Shaping a nanobody against a bacterial ArsR family regulator

A tyrosine sits on a helix near the amino terminus of our target, a bacterial ArsR family transcriptional regulator, offering a ring to pack against and a hydroxyl for hydrogen bonding.

Target sequence: MPGYDQLIAEHLRLTILRCLDDQPDYALNESLLLDLVERFGFAPSQDRLATQLAWLAEQGLIGLGGPAQCRVATLTRRGQDVAKGRAHAPGVKRPRPGETAWA

Starting nanobody: QVQLVESGGGLVQAGGSLRLSCAASGFIFNIPLMAWYRQAPGKQRELVAAIHVFGLTSYADFVKGRFTISRGNAKNTVYLQMNSLSVEDTAVYYCATKRYPRRLTYKDYWGQGTQVTVSS

Predicted complex (target, then binder):
């Protein structure tokens, strides 16, 4: 299916940023992120999720720390701006007006 | 088994509108995105629009605000509202999805397609 996998990646990346933005401390470990993105209809493998987190970290949208088995993703200020639609990062789904609520 | 059934195609004059529907059934797994594709004669199939299960949308650049993808009240139906149609929009339109497994992607699901013909 042409373009479907790239589109999925863009939507999943935004979903990750929004899950982090919803946290009081803007942080979640990988296991909790996997469970949360499943509630939005995504079912990435653990390896695919780890690849997306590494990509987001390289773009400066999250910080990634902790041991390899229990990495913690923390939202950056720029990551929050992208999550809220105040900034654009190529490769992350840009919310349309009126799409800021997830539930 | 997942089945996808399109409807709503037909002949329309340039500048006109059509609304396509896609009914999905056989839901034994999560489907993160439902998508519309189109294929004109002699061209490759191309992505038109997609909608996430919770309402986020994506559009191809050639749509330019003319089309709107949405979900029905029953979340197993997806619509494509097509406005300001031109001859270049003439194609067979397909509803499609991919199973999004934790380990492998191994099956694409396509509807039968519905013909859209725009006359000048």
């Amino acid at each position: 299916m042409p373009g479907y996998d790239q589109l999925i990646a863009e939507h999943l990346r935004l979903t990750i940023l929004r899950c982090l933005d919803d946290q009081p401390d803007y942080a979640l470990n990988e296991s909790l992120l996997l469970d949360l993105v499943e509630r939005f209809g995504f079912a990435p493998s653990q390896d695919r999720l780890a690849t997306q987190l590494a990509w987001l970290a390289e773009q400066g949208l999250i910080g990634l720390g902790g041991p390899a088995q229990c990495r913690v993703a923390t939202l950056t200020r720029r990551g929050q701006d992208v999550a809220k639609g105040r900034a654009h990062a190529p490769g992350v789904k840009r919310p349309r007006p009126g799409e800021t609520a997830w539930a | 088994q997942v089945q996808l059934v399109e409807s709503g195609g037909g002949l329309v004059q340039a500048g006109g509108s059509l609304r396509l529907s896609c009914a999905a059934s056989g839901f034994i797994f999560n489907i993160p995105l439902m998508a519309w594709y189109r294929q004109a004669p002699g061209k490759q199939r191309e992505l038109v629009a997609a909608i996430h299960v919770f309402g986020l949308t994506s559009y191809a650049d050639f749509v330019k605000g003319r089309f709107t993808i949405s979900r029905g009240n029953a979340k197993n139906t997806v619509y494509l509202q097509m406005n300001s149609l031109s001859v270049e929009d003439t194609a067979v339109y397909y509803c499609a999805t991919k199973r999004y497994p934790r380990r492998l992607t191994y099956k694409d699901y396509w509807g039968q397609g519905t013909q859209v013909t725009v006359s000048s």

That tyrosine is the target's Y4, and the nanobody's L33, A35 and K98 gather around it. Numbering runs sequentially along each chain, without an antibody scheme. Every replacement is in the binder, and each step builds on the baseline, the best design so far. All structures and effects here are predictions, untested by experiment.

What happens with Y to R at position 100 and D to E at position 108, both in CDR3? Predicted binding is stronger, and both are kept. Arginine trades the ring's packing against target I8, A43 and R48 for a hydrogen bond to the A43 backbone, while glutamate, like aspartate, rests on target M1. Neither can be credited alone.

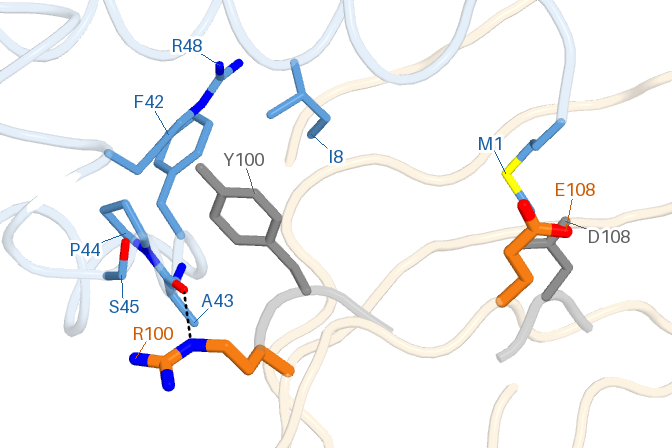
Y to R at 100 and D to E at 108 near target M1, A43 and R48, with old side chains gray, new ones orange and the target blue. Only one of the repeated predictions is pictured each time, with dashes for its possible hydrogen bonds; the text counts only contacts that most of the models share.

How about P to A at position 32 in CDR1, with S to D at position 58 in CDR2? The modelled interaction gets stronger, giving a new baseline. Alanine has the backbone NH that proline lacks, and a backbone hydrogen bond forms with target G41. Where serine only grazes the target, aspartate hydrogen bonds to H11 and forms a salt bridge with K93, despite the like charge of nearby E10.

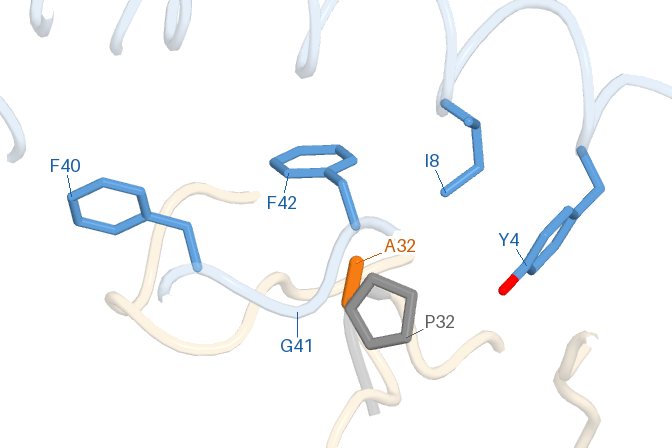
P to A at 32 beside target G41 and F42.

What of F to M at position 54 and L to K at position 56, both in CDR2? Predicted binding is much weaker, with no reliable placement of the nanobody. In the baseline, F54 lies against target F40, and L56 against target H11, K93, P95 and E99. A lysine might be repelled by K93.

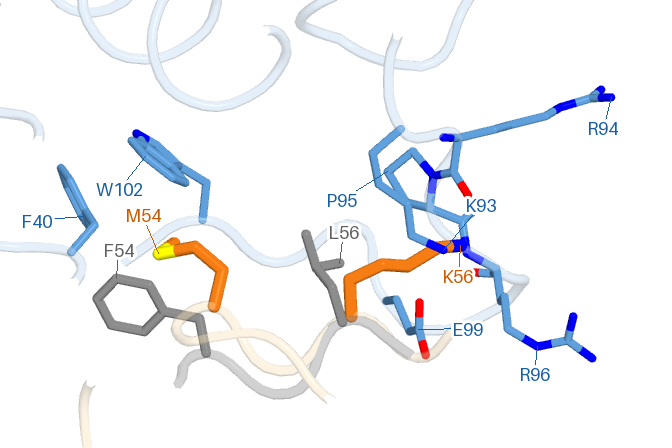
F to M at 54 and L to K at 56, overlaid on the baseline pose near target F40 and K93.

Suppose we take N to D at position 30, L to Y at positions 33 and 56, and F to Y at position 54? This is expected to be a far weaker binder, and its pose is uncertain. The binder's L33 nestles among target Y4, L7 and I8, where a tyrosine may be too bulky, though any of the four could be responsible.

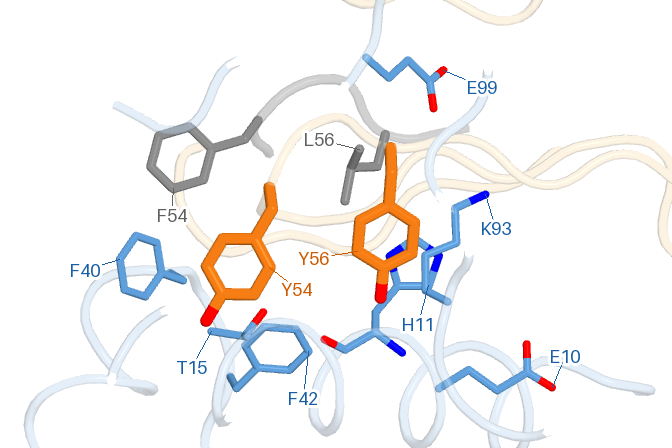
F to Y at 54 and L to Y at 56, overlaid on the baseline pose near target H11 and F40.

What follows from A to V at position 32, L to T at 33, H to Y at 52 and D to N at 58? The modelled interaction gets much weaker, leaving no trustworthy geometry. Neutral asparagine cannot keep the salt bridge to target K93, and threonine offers the helix less hydrophobic surface. Both could contribute.

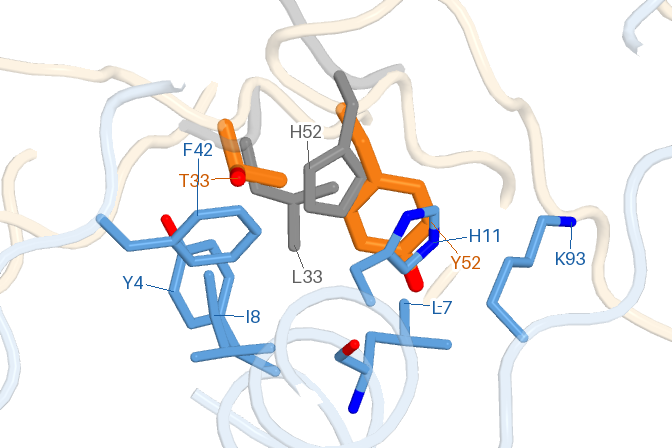
H to Y at 52 and L to T at 33, overlaid on the baseline pose near target Y4 and F42.

And I to Y at position 31, with T to Q at position 57? The pair is predicted to impair binding greatly. Position 57 keeps its backbone bonds to target K93 and E99 but loses threonine's side-chain bond to E99. Tyrosine settles on target G41, perhaps displacing binder A32, which loses its hold on G41 and F42.

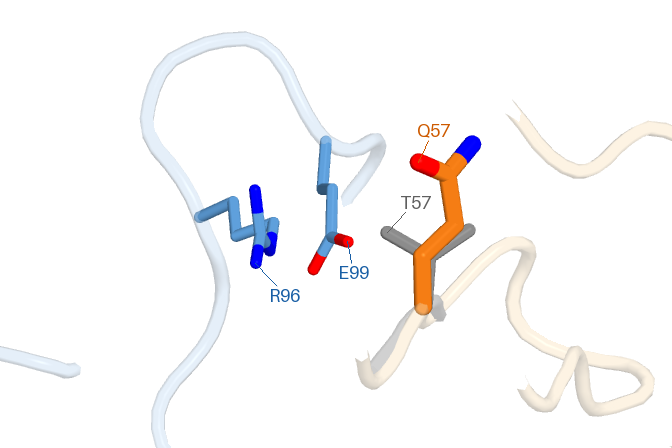
T to Q at 57 beside target R96 and E99.

Where does a step with H to Y at position 52, D to S at 58, K to R at 98 and Y to F at 106 lead? Predicted binding is weaker. Arginine preserves the salt bridge to target D5, and Y52 gains a hydrogen bond to the target's L7 backbone. However, serine gives up the bonds to target H11 and K93, phenylalanine lacks the hydroxyl that reaches target A43, and binder A32 loses its contacts.

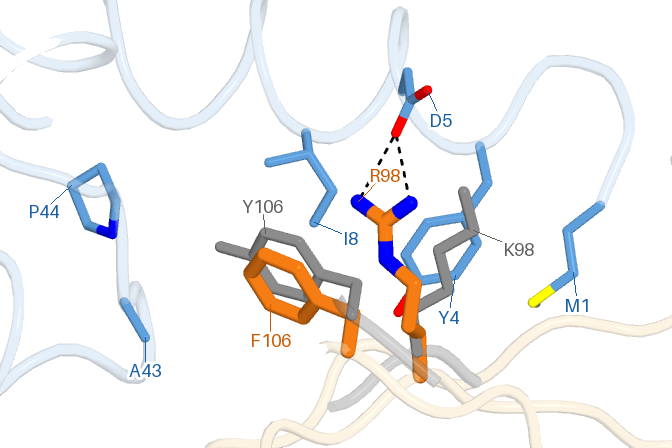
K to R at 98 and Y to F at 106 near target D5 and A43.

What if K to R at position 98 comes with L to T at position 33? Now predicted binding is far weaker, and no dependable pose emerges. Since arginine still allows a pose in the previous step, suspicion falls on threonine, which may be too short to cover target L7 and I8.

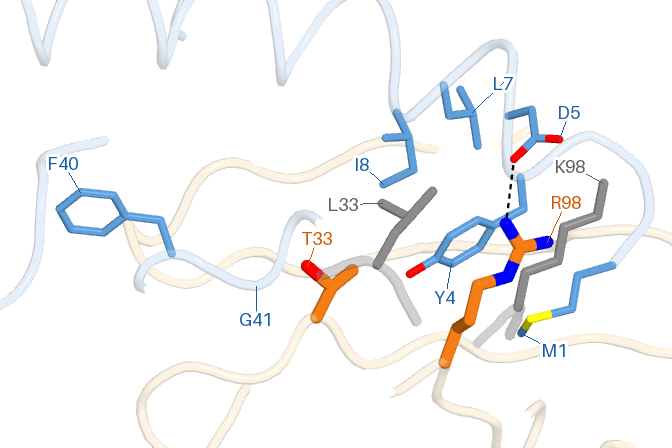
L to T at 33 and K to R at 98 near target Y4, D5 and I8.

How do L to E at position 33 and Y to R at position 59 fare? They are predicted to impair binding severely, and the complex is poorly defined. Glutamate would bring a charge into a hydrophobic patch, while arginine would swap a ring lying against target R96 for a like charge.

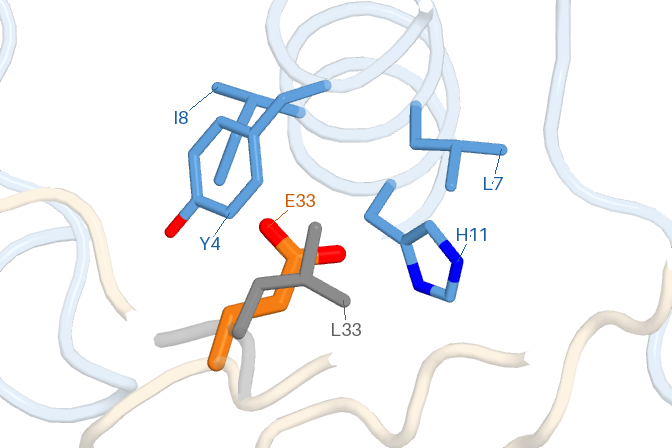
L to E at 33, overlaid on the baseline pose near target Y4, L7 and I8.

What would you expect from L to I at position 33 and D to E at position 58? The modelled interaction gets far weaker, with no settled arrangement. Hydrophobicity and charge are conserved, so shape may matter: isoleucine branches closer to the backbone, and glutamate could overreach target H11 and K93.

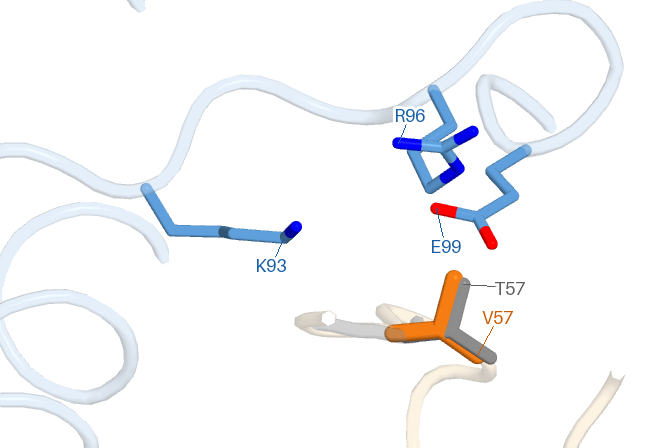
T to V at 57, overlaid on the baseline pose near target K93 and E99.

What does V to M at position 53 do alongside T to V at position 57? This is expected to be a much weaker binder, again without a reliable pose. V53 only brushes target F40, whereas T57 hydrogen bonds to target E99. Valine mimics threonine's shape without its hydroxyl, a plausible cost, although the longer methionine could also interfere.

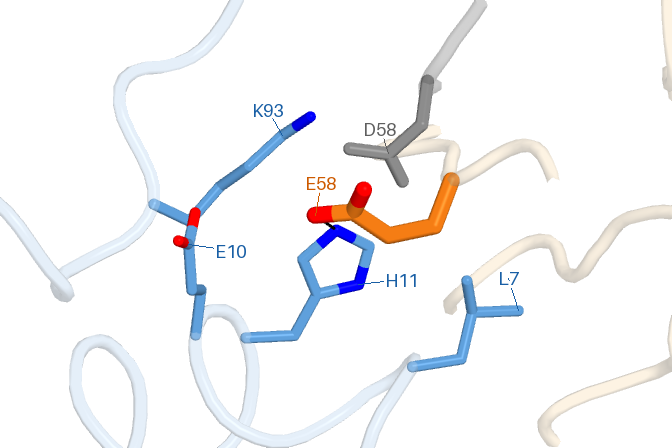
D to E at 58 beside target E10, H11 and K93.

How about K to I at position 98 with Y to F at position 106? Predicted binding is much weaker, and the nanobody's placement is unclear. Isoleucine cannot pair with target D5, nor can phenylalanine hydrogen bond to target A43. Because an earlier variant holds a pose with F106, the lost lysine is the likelier cause.

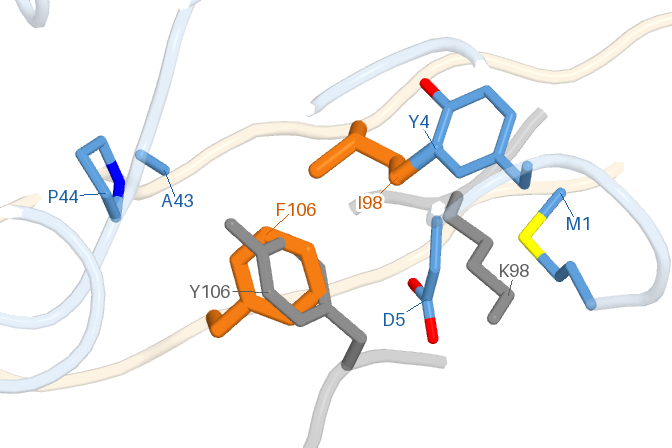
K to I at 98 and Y to F at 106 near target D5 and A43.

Suppose we combine L to R at position 56, Y to D at 59, K to I at 98 and R to Y at 100? The modelled interaction gets much weaker, with no credible pose. The charge facing target D5 is again missing, and R56 would sit close to the target's positive K93, but these effects cannot be separated.

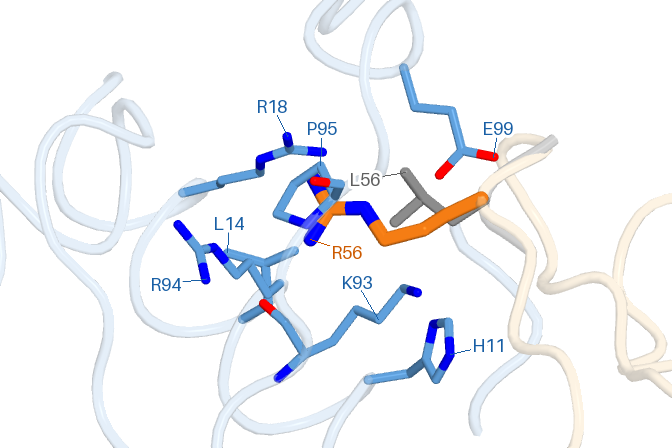
L to R at 56, overlaid on the baseline pose near target R18, K93 and E99.

What comes of L to Q at position 33 and D to S at position 58? Together they are predicted to impair binding greatly, leaving the pose in doubt. Serine forfeits the salt bridge to target K93, yet other designs dock with it. That points toward polar glutamine being a poor match for target L7 and I8.

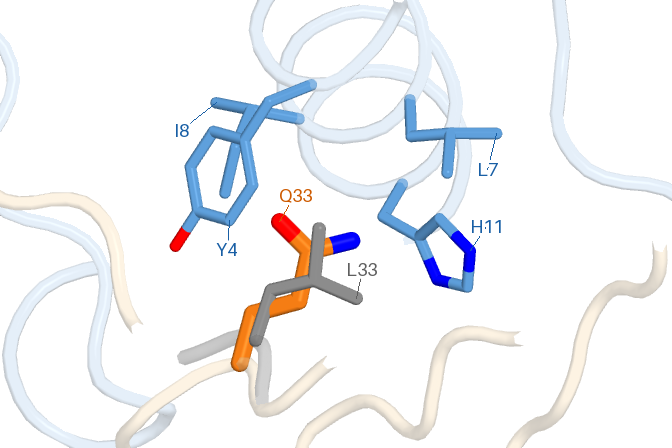
L to Q at 33, overlaid on the baseline pose near target Y4, L7 and I8.

And a step with H to Y at position 52, K to R at 98, R to Y at 100 and E to D at 108? It yields what is expected to be a weaker binder. Y52 adds packing against target H11, but positions 100 and 108 lose hydrogen bonds to the target backbone at A43, P44 and M1. Binder A32 again parts from target G41 and F42.

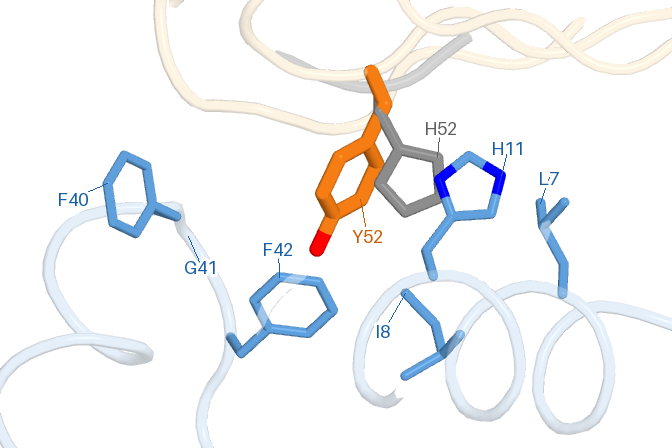
H to Y at 52 beside target H11 and F42.

What about N to H at position 30, L to S at 33, F to V at 54 and E to L at 108? Predicted binding is far weaker, and no convincing complex forms. The smaller serine and valine may leave gaps against the target's helix and F40, while leucine cannot make glutamate's hydrogen bond to target M1.

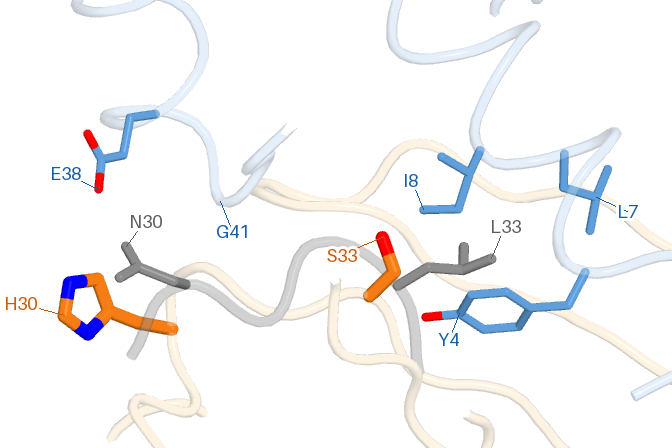
L to S at 33 and N to H at 30, overlaid on the baseline pose near target Y4 and E38.

What happens with N to Y at position 30, F to L at 54, R to Y at 100 and L to G at 104? These are predicted to improve binding, and all four enter the baseline. Y30 lies against target E38, which asparagine hardly reaches, and L54 maintains contact with target F40. Y100 exchanges arginine's bonds to the target backbone for a hydrogen bond to D5 and packing against I8 and R48. Binder R102 gains a salt bridge to target E38, while binder Y106 loses its bond to A43. Glycine makes little contact but may let CDR3 rearrange.

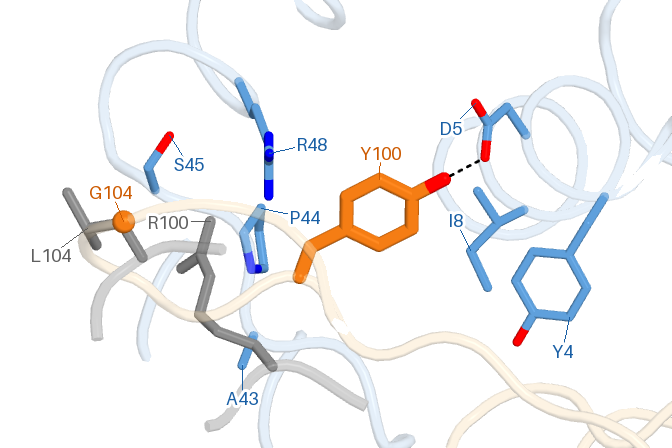
R to Y at 100 and L to G at 104 near target D5, I8 and R48.

This is the best design overall, expected to be a far stronger binder than the start. It carries Y30, A32, L54, D58, G104 and E108, with the original Y100 restored.

Final sequence: QVQLVESGGGLVQAGGSLRLSCAASGFIFYIALMAWYRQAPGKQRELVAAIHVLGLTDYADFVKGRFTISRGNAKNTVYLQMNSLSVEDTAVYYCATKRYPRRGTYKEYWGQGTQVTVSS

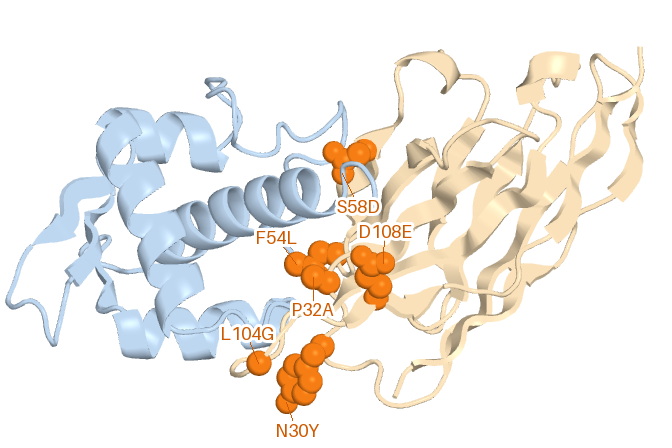
The final complex, with the target pale blue, the binder pale orange and side chains that differ from the start as orange spheres.

So what does this target want? The predictions favor leucine at binder position 33 against target Y4, L7 and I8, a positive charge at 98 for target D5, aspartate at 58 for target H11 and K93, and threonine at 57 for target E99. They also favor alanine at 32 beside target G41, hydrophobic side chains at 54 and 56, and, in the final combination, tyrosines at 30 and 100. They argue against replacing L33, putting a positive charge at 56, or removing the charge at 58 or 98. Because the replacements always come in groups, each of these preferences remains an inference.